Engineer: The target is the bacterial chemotaxis protein CheW: MSVESLELSPSDMLHADTNQYLTFMLNGEEYGVEILRVQGIQGWDTVTPIPSSPNYVLGVMNLRGAIVPIIDLRKRFDMESIEFGPTTVIIVVRVENGDKERTIGMVVDAVSEVYRVDEQAVQAMPDFGGAVRADFIKGLSTVDDKMLILLDIDKLLSIKEVMSTAA

The starting minibinder is: GEEEVKYIEKIGKYIKENVKDKEIKKEAEDIVENALKFFRGEDKNSKDQPYKASKILFKILLTKLEYLIELDANQ

The predicted pose of the binder on its target:
């Protein structure tokens, strides 16, 4: 059944596959997460701090009845902190750890766009010992003369990585 | 806005009438319900969204709904 019977644009049907990424800005670079993992986008709002949590865990937020941990992605990557502003957003994502799923919010500098990425053209991230660990990166892609850094959110936001230092 | 709401209402009607798999239908209807609340201004978060975020969210929600419709059709 095509969406055309609903008087919807044919271009909307062309975006149904799984190779699309939501991109966002972090410290002047453009990063991406798989669109099907995205559960929501909302403006920054204050959170309830968690005692004894890592400094990159800002706290929790109640999102439609669910208690969602909120991660400062700049701090997670050991980047210089900035004051949150009018472009600051929380991207809510589904993270998978083996048989378990968890919803986590990531604070980023700004949302950017949705791009289709040619998965066969994705290049490996060189490990130069920079702030962002290479194992948190799926790869690099170029779209519209921009380099996109595609995240592996399951490794980046794993239970072990997010909650292991809470003790 | 009103244009996003009209579009979401149309796809919501299509989902109700045409999606067969019970679990896919439930997931799609939940997305539609939450999207309607957001774009009608009935969601607290819709009032504090940066302008670009709302347009991106609309595109994401449509992509997810289209994916669920195709998933159902391919069963």
């Amino acid at each position: 059944m095509s969406v055309e019977s609903l008087e919807l644009s044919p271009s909307d049907m062309l975006h149904a596959d799984t190779n699309q990424y939501l991109t966002f800005m972090l410290n002047g670079e453009e990063y991406g997460v798989e669109i099907l993992r995205v559960q929501g986008i909302q403006g920054w709002d204050t959170v309830t701090p968690i005692p004894s949590s890592p400094n990159y865990v800002l706290g929790v937020m109640n999102l439609r009845g669910a208690i969602v941990p909120i991660i400062d992605l700049r701090k997670r990557f050991d980047m210089e902190s900035i004051e949150f502003g009018p472009t600051t957003v929380i991207i809510v994502v589904r993270v998978e750890n083996g048989d378990k799923e968890r919803t986590i919010g990531m604070v980023v500098d700004a949302v950017s766009e949705v791009y289709r990425v040619d998965e066969q053209a994705v290049q490996a991230m060189p490990d130069f010992g920079g702030a962002v660990r290479a194992d948190f990166i799926k790869g690099l892609s170029t779209v519209d003369d921009k380099m996109l850094i595609l995240l592996d959110i399951d490794k980046l936001l794993s239970i072990k990585e997010v909650m292991s230092t809470a003790a | 806005g009103e244009e996003e709401v009209k579009y979401i209402e149309k796809i919501g009607k299509y989902i109700k009438e045409n999606v067969k798999d019970k679990e896919i239908k439930k997931e799609a209807e939940d997305i539609v319900e939450n999207a309607l609340k957001f774009f009608r201004g009935e969601d607290k978060n819709s009032k504090d969204q940066p302008y670009k975020a709302s347009k991106i969210l609309f595109k994401i929600l449509l992509t997810k709904l289209e994916y669920l419709i195709e998933l159902d059709a391919n069963q």

Analyst: All structures and binding outcomes here are computed, not measured.

Engineer: What does p.Lys10Arg/p.Tyr14Gly/p.Ile56Val/p.Tyr67Ile do to the binder?

Analyst: Predicted affinity falls sharply. At the start, binder Ile56 in helix 4 rests against target Ile41, Val111 and Glu113, and binder Tyr67 against target Leu36. Smaller side chains may loosen that fit, and glycine may weaken helix 1, but the mutant cannot be placed reliably.

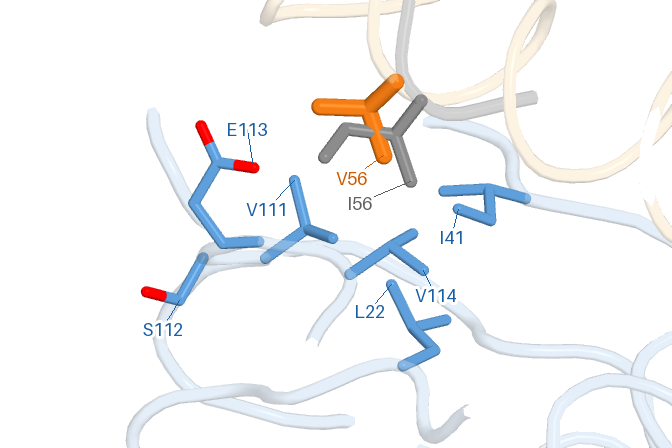
The binder's p.Ile56Val change, old side chain gray and new orange, with target residues including Ile41, Val111 and Glu113 in blue. Here and below, any dashes link polar atoms that lie close in one sampled model; the text follows the consensus of the predictions, so the two can differ.

Engineer: And p.Tyr14Leu/p.Asn34Gln/p.Pro50Trp?

Analyst: It ranks worse than the start, which remains the incumbent. Binder Pro50 sits in a loop against target Thr87 and Val89. Tryptophan might crowd that spot, though the new contacts are uncertain and the other changes could contribute.

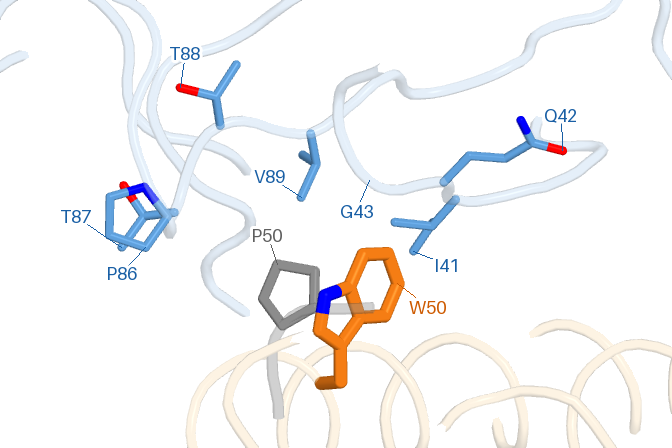
The p.Pro50Trp change near target Pro86, Thr87 and Val89.

Engineer: How about p.Asp43Leu/p.Asp48Leu/p.Leu57Val?

Analyst: By the model, it is less likely to bind. Leucine cannot keep the salt bridge from binder Asp43 to target Arg64, and valine shortens binder Leu57, which lies against target Gly40. Either could matter, but no dependable pose emerges.

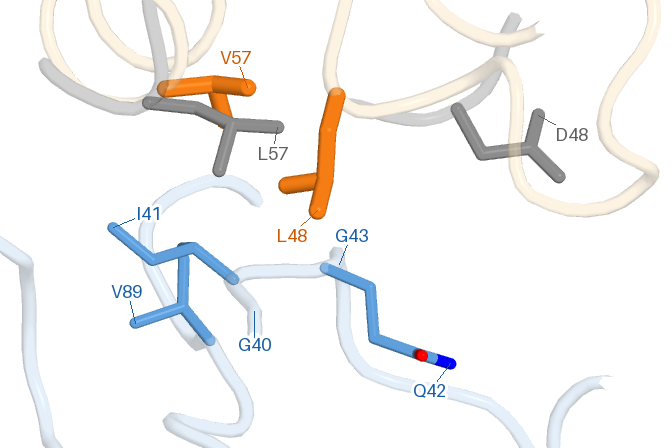
The p.Asp48Leu/p.Leu57Val changes laid onto the incumbent's pose, near target Gly40, Ile41 and Gly43.

Engineer: What about p.Lys64Glu alone?

Analyst: It ranks far worse. Binder Lys64, in helix 4, hydrogen-bonds to the backbone of target Val38. Glutamate reverses the charge and cannot donate that bond, a plausible cause, although the mutant's placement is unresolved.

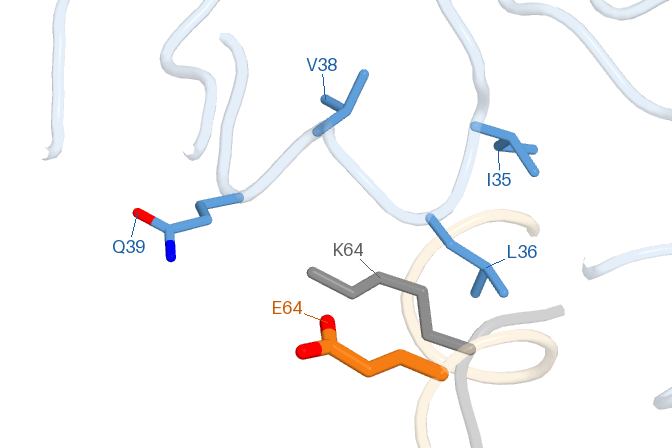
The p.Lys64Glu change beside target Leu36, Val38 and Gln39.

Engineer: What happens with p.Phe38Tyr/p.Asn45Tyr/p.Ala73Phe?

Analyst: Predicted affinity rises, and this mutant becomes the incumbent. Binder Asn45, in helix 3, meets only target Gln42. The larger tyrosine also reaches target Met61 and Leu63 and hydrogen-bonds to the backbone of target Asn62. Binder Tyr38 grazes target Ile41, while binder Phe73 makes no lasting contact. No single change can take the credit.

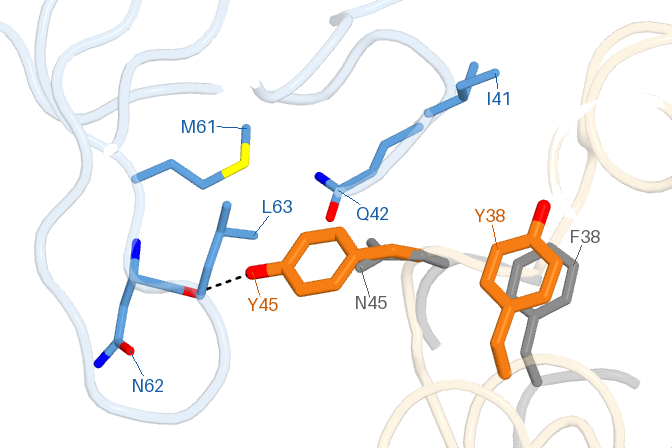
The p.Asn45Tyr/p.Phe38Tyr changes with target Ile41, Gln42, Met61, Asn62 and Leu63.

Engineer: From there, p.Tyr45Glu/p.Ser54Val/p.Tyr67Val?

Analyst: Binding becomes much less likely, by the model. The binder gives up the Tyr45 ring against target Gln42, Met61 and Leu63, and its Tyr67 ring against target Leu36. Lost packing is a reasonable inference, with no trustworthy pose to confirm it.

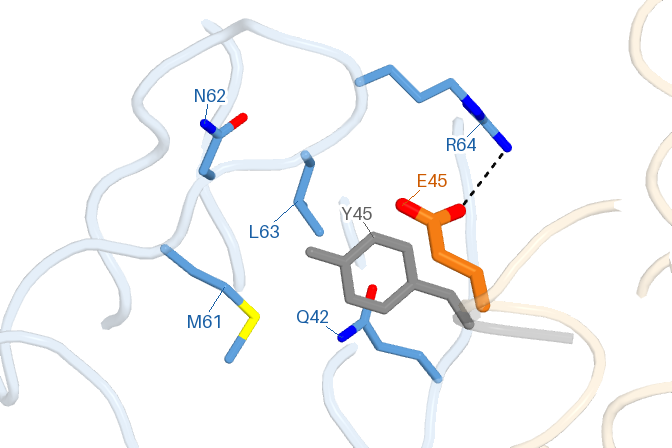
The p.Tyr45Glu change near target Gln42, Met61 and Leu63.

Engineer: And p.Asn34Gln/p.Ala53Leu/p.Phe58Tyr/p.Lys64Glu?

Analyst: Predicted affinity falls steeply. Binder Lys64, which touches target Leu36 and bonds to the backbone of target Val38, again becomes glutamate. That change is damaging alone, so it may suffice here. The new arrangement is too uncertain to judge the others.

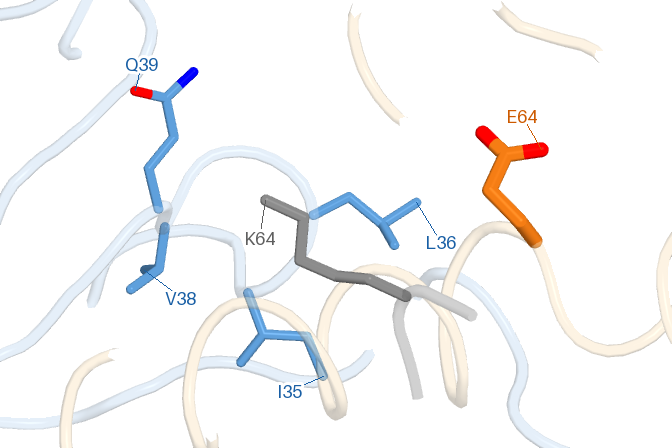
The p.Lys64Glu change laid onto the incumbent's pose, beside target Leu36 and Val38.

Engineer: How does p.Pro50Ile/p.Leu57His/p.Tyr67Phe fare?

Analyst: It ranks far worse. Binder Leu57 covers target Gly40 and Ile41, a patch that may suit leucine better than the more polar histidine. The binder also loses a loop proline and a tyrosine hydroxyl, and without a credible pose the cause stays open.

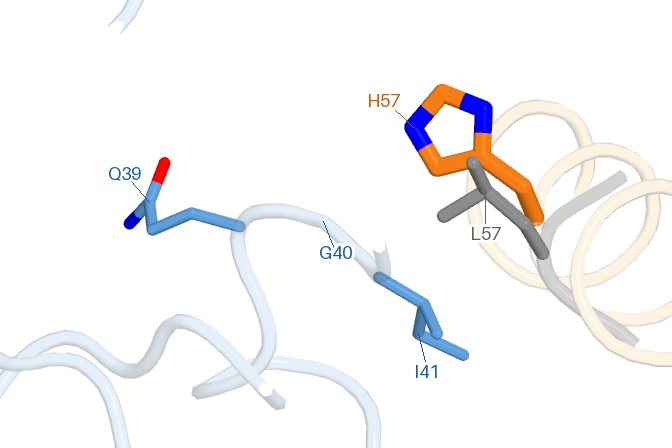
The p.Leu57His change with target Gln39, Gly40 and Ile41.

Engineer: What does p.Gln49Leu do?

Analyst: The mutant is more likely to bind, by the model, and takes over as incumbent. In the binder's loop, Gln49 touches target Gln42 and hydrogen-bonds to the backbone of target Gly43. Leucine drops that bond and settles against target Ile41 and Gln42. Nonpolar packing seems worth more here, even though binder Tyr45 loses touch with target Gln42 and Met61.

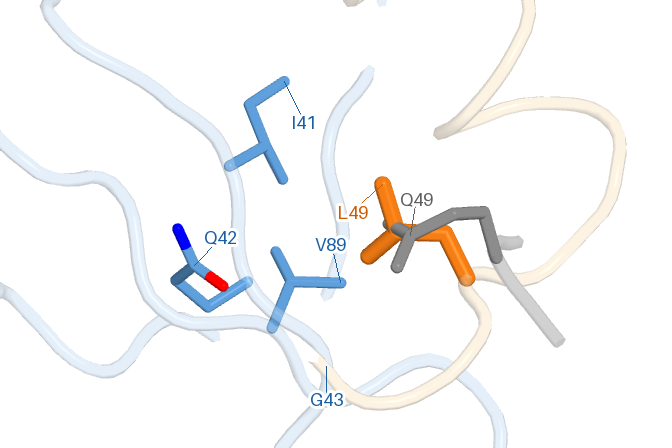
The p.Gln49Leu change among target Ile41, Gln42, Gly43 and Val89.

Engineer: Next, p.Tyr45Asn/p.Tyr51Glu/p.Ile60Val/p.Phe73Ala?

Analyst: It ranks better, so all four changes carry forward. Binder Tyr45 lies along target Asn62, Leu63 and Arg64, whereas the restored asparagine touches target Gln42 and hydrogen-bonds to the backbone of target Ile41 and Gly43. Binder Val60 keeps isoleucine's contacts with target Leu22, Ile35 and Val38. Binder positions 51 and 73 have no stable partner before or after. The new bonds may help, but their effect is not isolated.

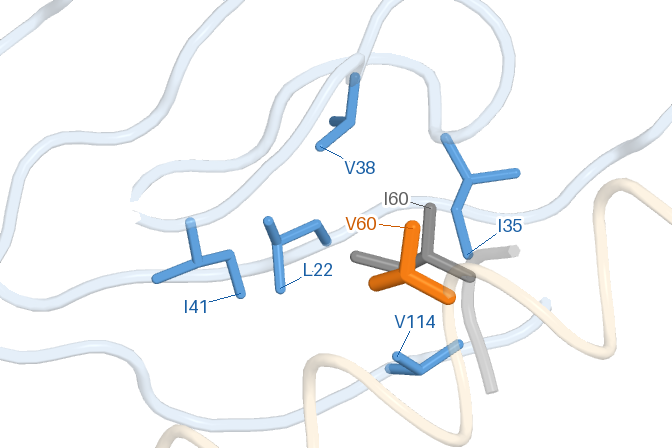
The p.Ile60Val change with target Leu22, Ile35 and Val38.

Engineer: And p.Leu61Tyr?

Analyst: Predicted affinity is essentially unchanged, and the incumbent stays. Binder Leu61 has no persistent target contact, and tyrosine only brushes target Gln39, apparently too lightly to matter.

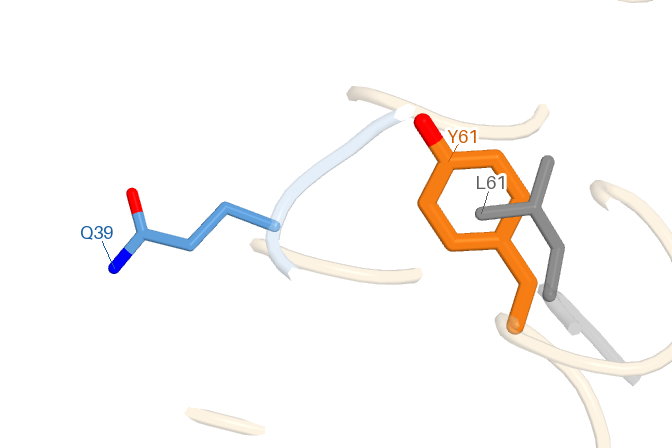
The p.Leu61Tyr change near target Gln39.

Engineer: What about p.Lys10Arg/p.Leu57Phe/p.Lys59His/p.Lys64Arg?

Analyst: This one ranks worse. At binder position 59, histidine trades the salt bridge with target Glu113 for a hydrogen bond to target Gln20 and contact with target Val114. Binder Arg64 leans on target Gln39 without lysine's backbone bond, suggesting that positive charge alone is not enough. The pose also shifts, and binder Val60 loses target Leu22.

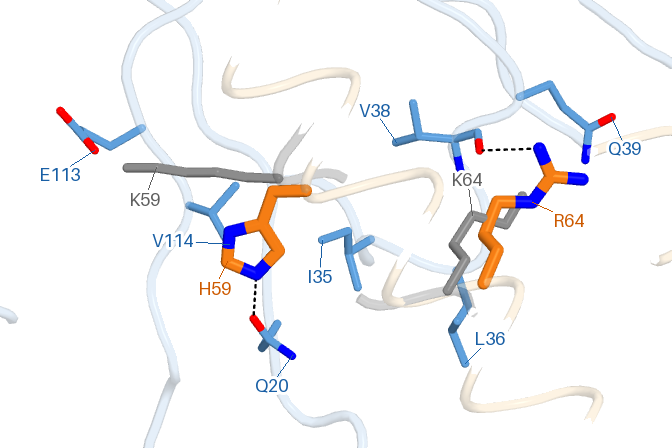
The p.Lys64Arg/p.Lys59His changes with target Gln20, Val38, Gln39 and Glu113.

Engineer: How about p.Lys10Trp/p.Val60Trp/p.Tyr67His?

Analyst: The model makes it far less likely to bind. Binder Trp60 gains a backbone bond to target Val38 but loses target Leu22, and binder His67 keeps target Leu36 while losing target Ala16 and Thr18. The binder moves, breaking its Asp43 salt bridge and Lys64 hydrogen bond. Tryptophan may be too bulky for a site that accepts valine or isoleucine.

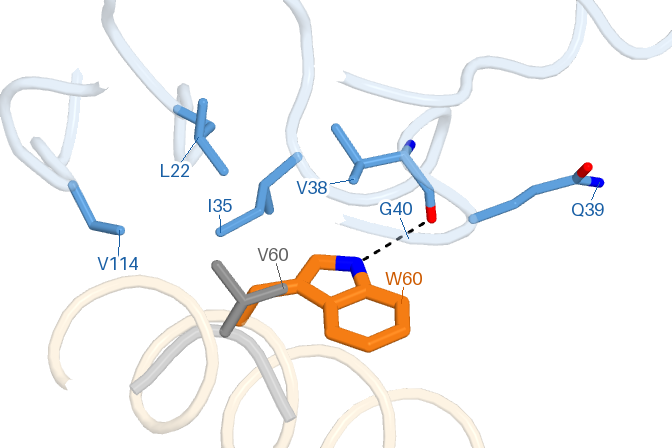
The p.Val60Trp change among target Leu22, Ile35, Val38 and Gly40.

Engineer: And p.Asn45Lys/p.Lys52Leu/p.Lys59Tyr/p.Tyr67Leu?

Analyst: There is a large fall in predicted affinity. Binder Lys45 lacks asparagine's backbone bonds, and binder Tyr59 swaps the salt bridge for contacts with target Met1, Leu6, Gln20 and Val114. In the altered pose, binder Val60 again leaves target Leu22. The added contacts apparently cannot offset these losses.

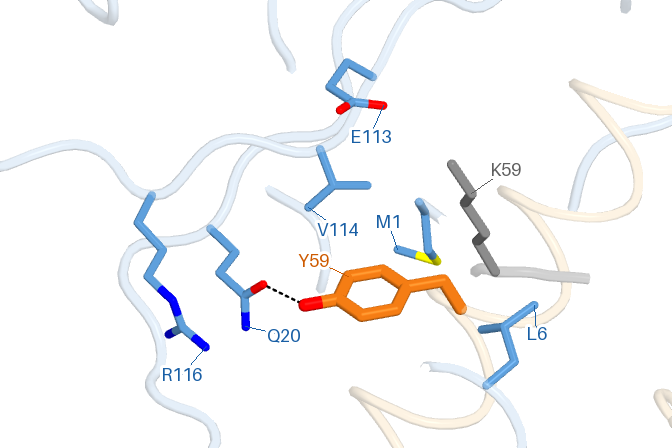
The p.Lys59Tyr change with target Met1, Leu6, Gln20, Glu113 and Val114.

Engineer: What does p.Leu49Trp do alone?

Analyst: It ranks far worse. Tryptophan keeps leucine's contacts with target Ile41, Gln42 and Val89 and adds target Gly43, so the contacts do not explain the result. The large ring might strain the binder's loop.

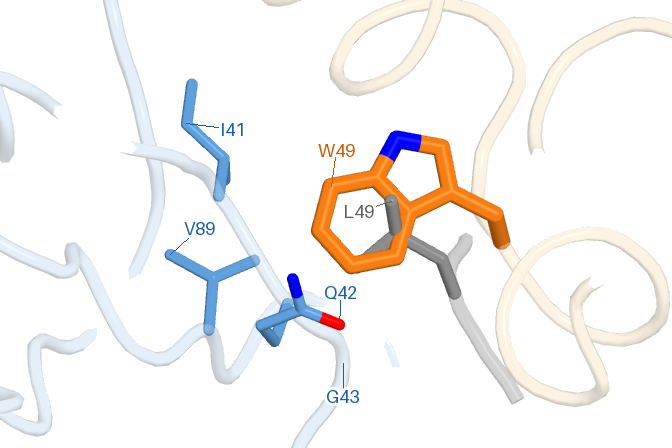
The p.Leu49Trp change beside target Ile41, Gln42, Gly43 and Val89.

Engineer: And p.Tyr14Ala/p.Lys44His/p.Lys59Ala/p.Leu71Gln?

Analyst: Predicted affinity falls. The binder loses its Tyr14 packing against target Met1 and Val3, and the salt bridges from its Lys44 and Lys59 to target Asp45 and Glu113, respectively. The replacements contact little, and binder Val60 slips off target Leu22. Any of these losses could contribute.

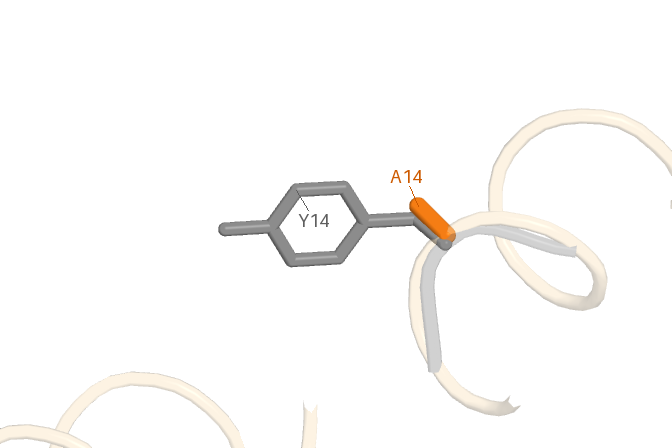
The p.Tyr14Ala change, with the old binder laid onto the new pose and no target residue close enough to draw.

Engineer: Which design is best overall?

Analyst: The incumbent, which differs from the start by p.Phe38Tyr/p.Gln49Leu/p.Tyr51Glu/p.Ile60Val, ranks far better than it and has a confidently predicted interface. Its sequence is: GEEEVKYIEKIGKYIKENVKDKEIKKEAEDIVENALKYFRGEDKNSKDLPEKASKILFKVLLTKLEYLIELDANQ

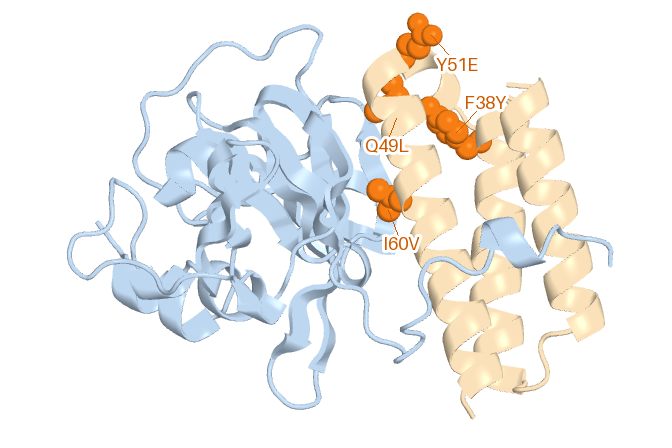
The final complex, target pale blue and binder pale orange, with side chains that differ from the start as orange spheres.

Engineer: What does CheW want from a binder?

Analyst: The predictions favor moderately sized nonpolar side chains at the center: binder Leu49 against target Ile41 and Val89, binder Ile56 and Leu57 against target Val111 and Ile41, and binder Val60 against target Leu22, Ile35 and Val38. Binder Tyr67 covers target Ala16, Thr18 and Leu36. Every mutant replacing it ranks far worse, though always alongside other changes.

Around that center, they favor hydrogen bonds to the target's backbone from binder Asn45 and Lys64, and complementary charges, with binder Asp43, Lys44 and Lys59 facing target Arg64, Asp45 and Glu113, respectively.

The clearest things to avoid are glutamate at binder position 64 and tryptophan at 49. Combined changes also argue against bulk at binder position 60 and against giving up the salt bridge at 59. In these predictions, a side chain that fits tends to do better than one that simply touches more of the target.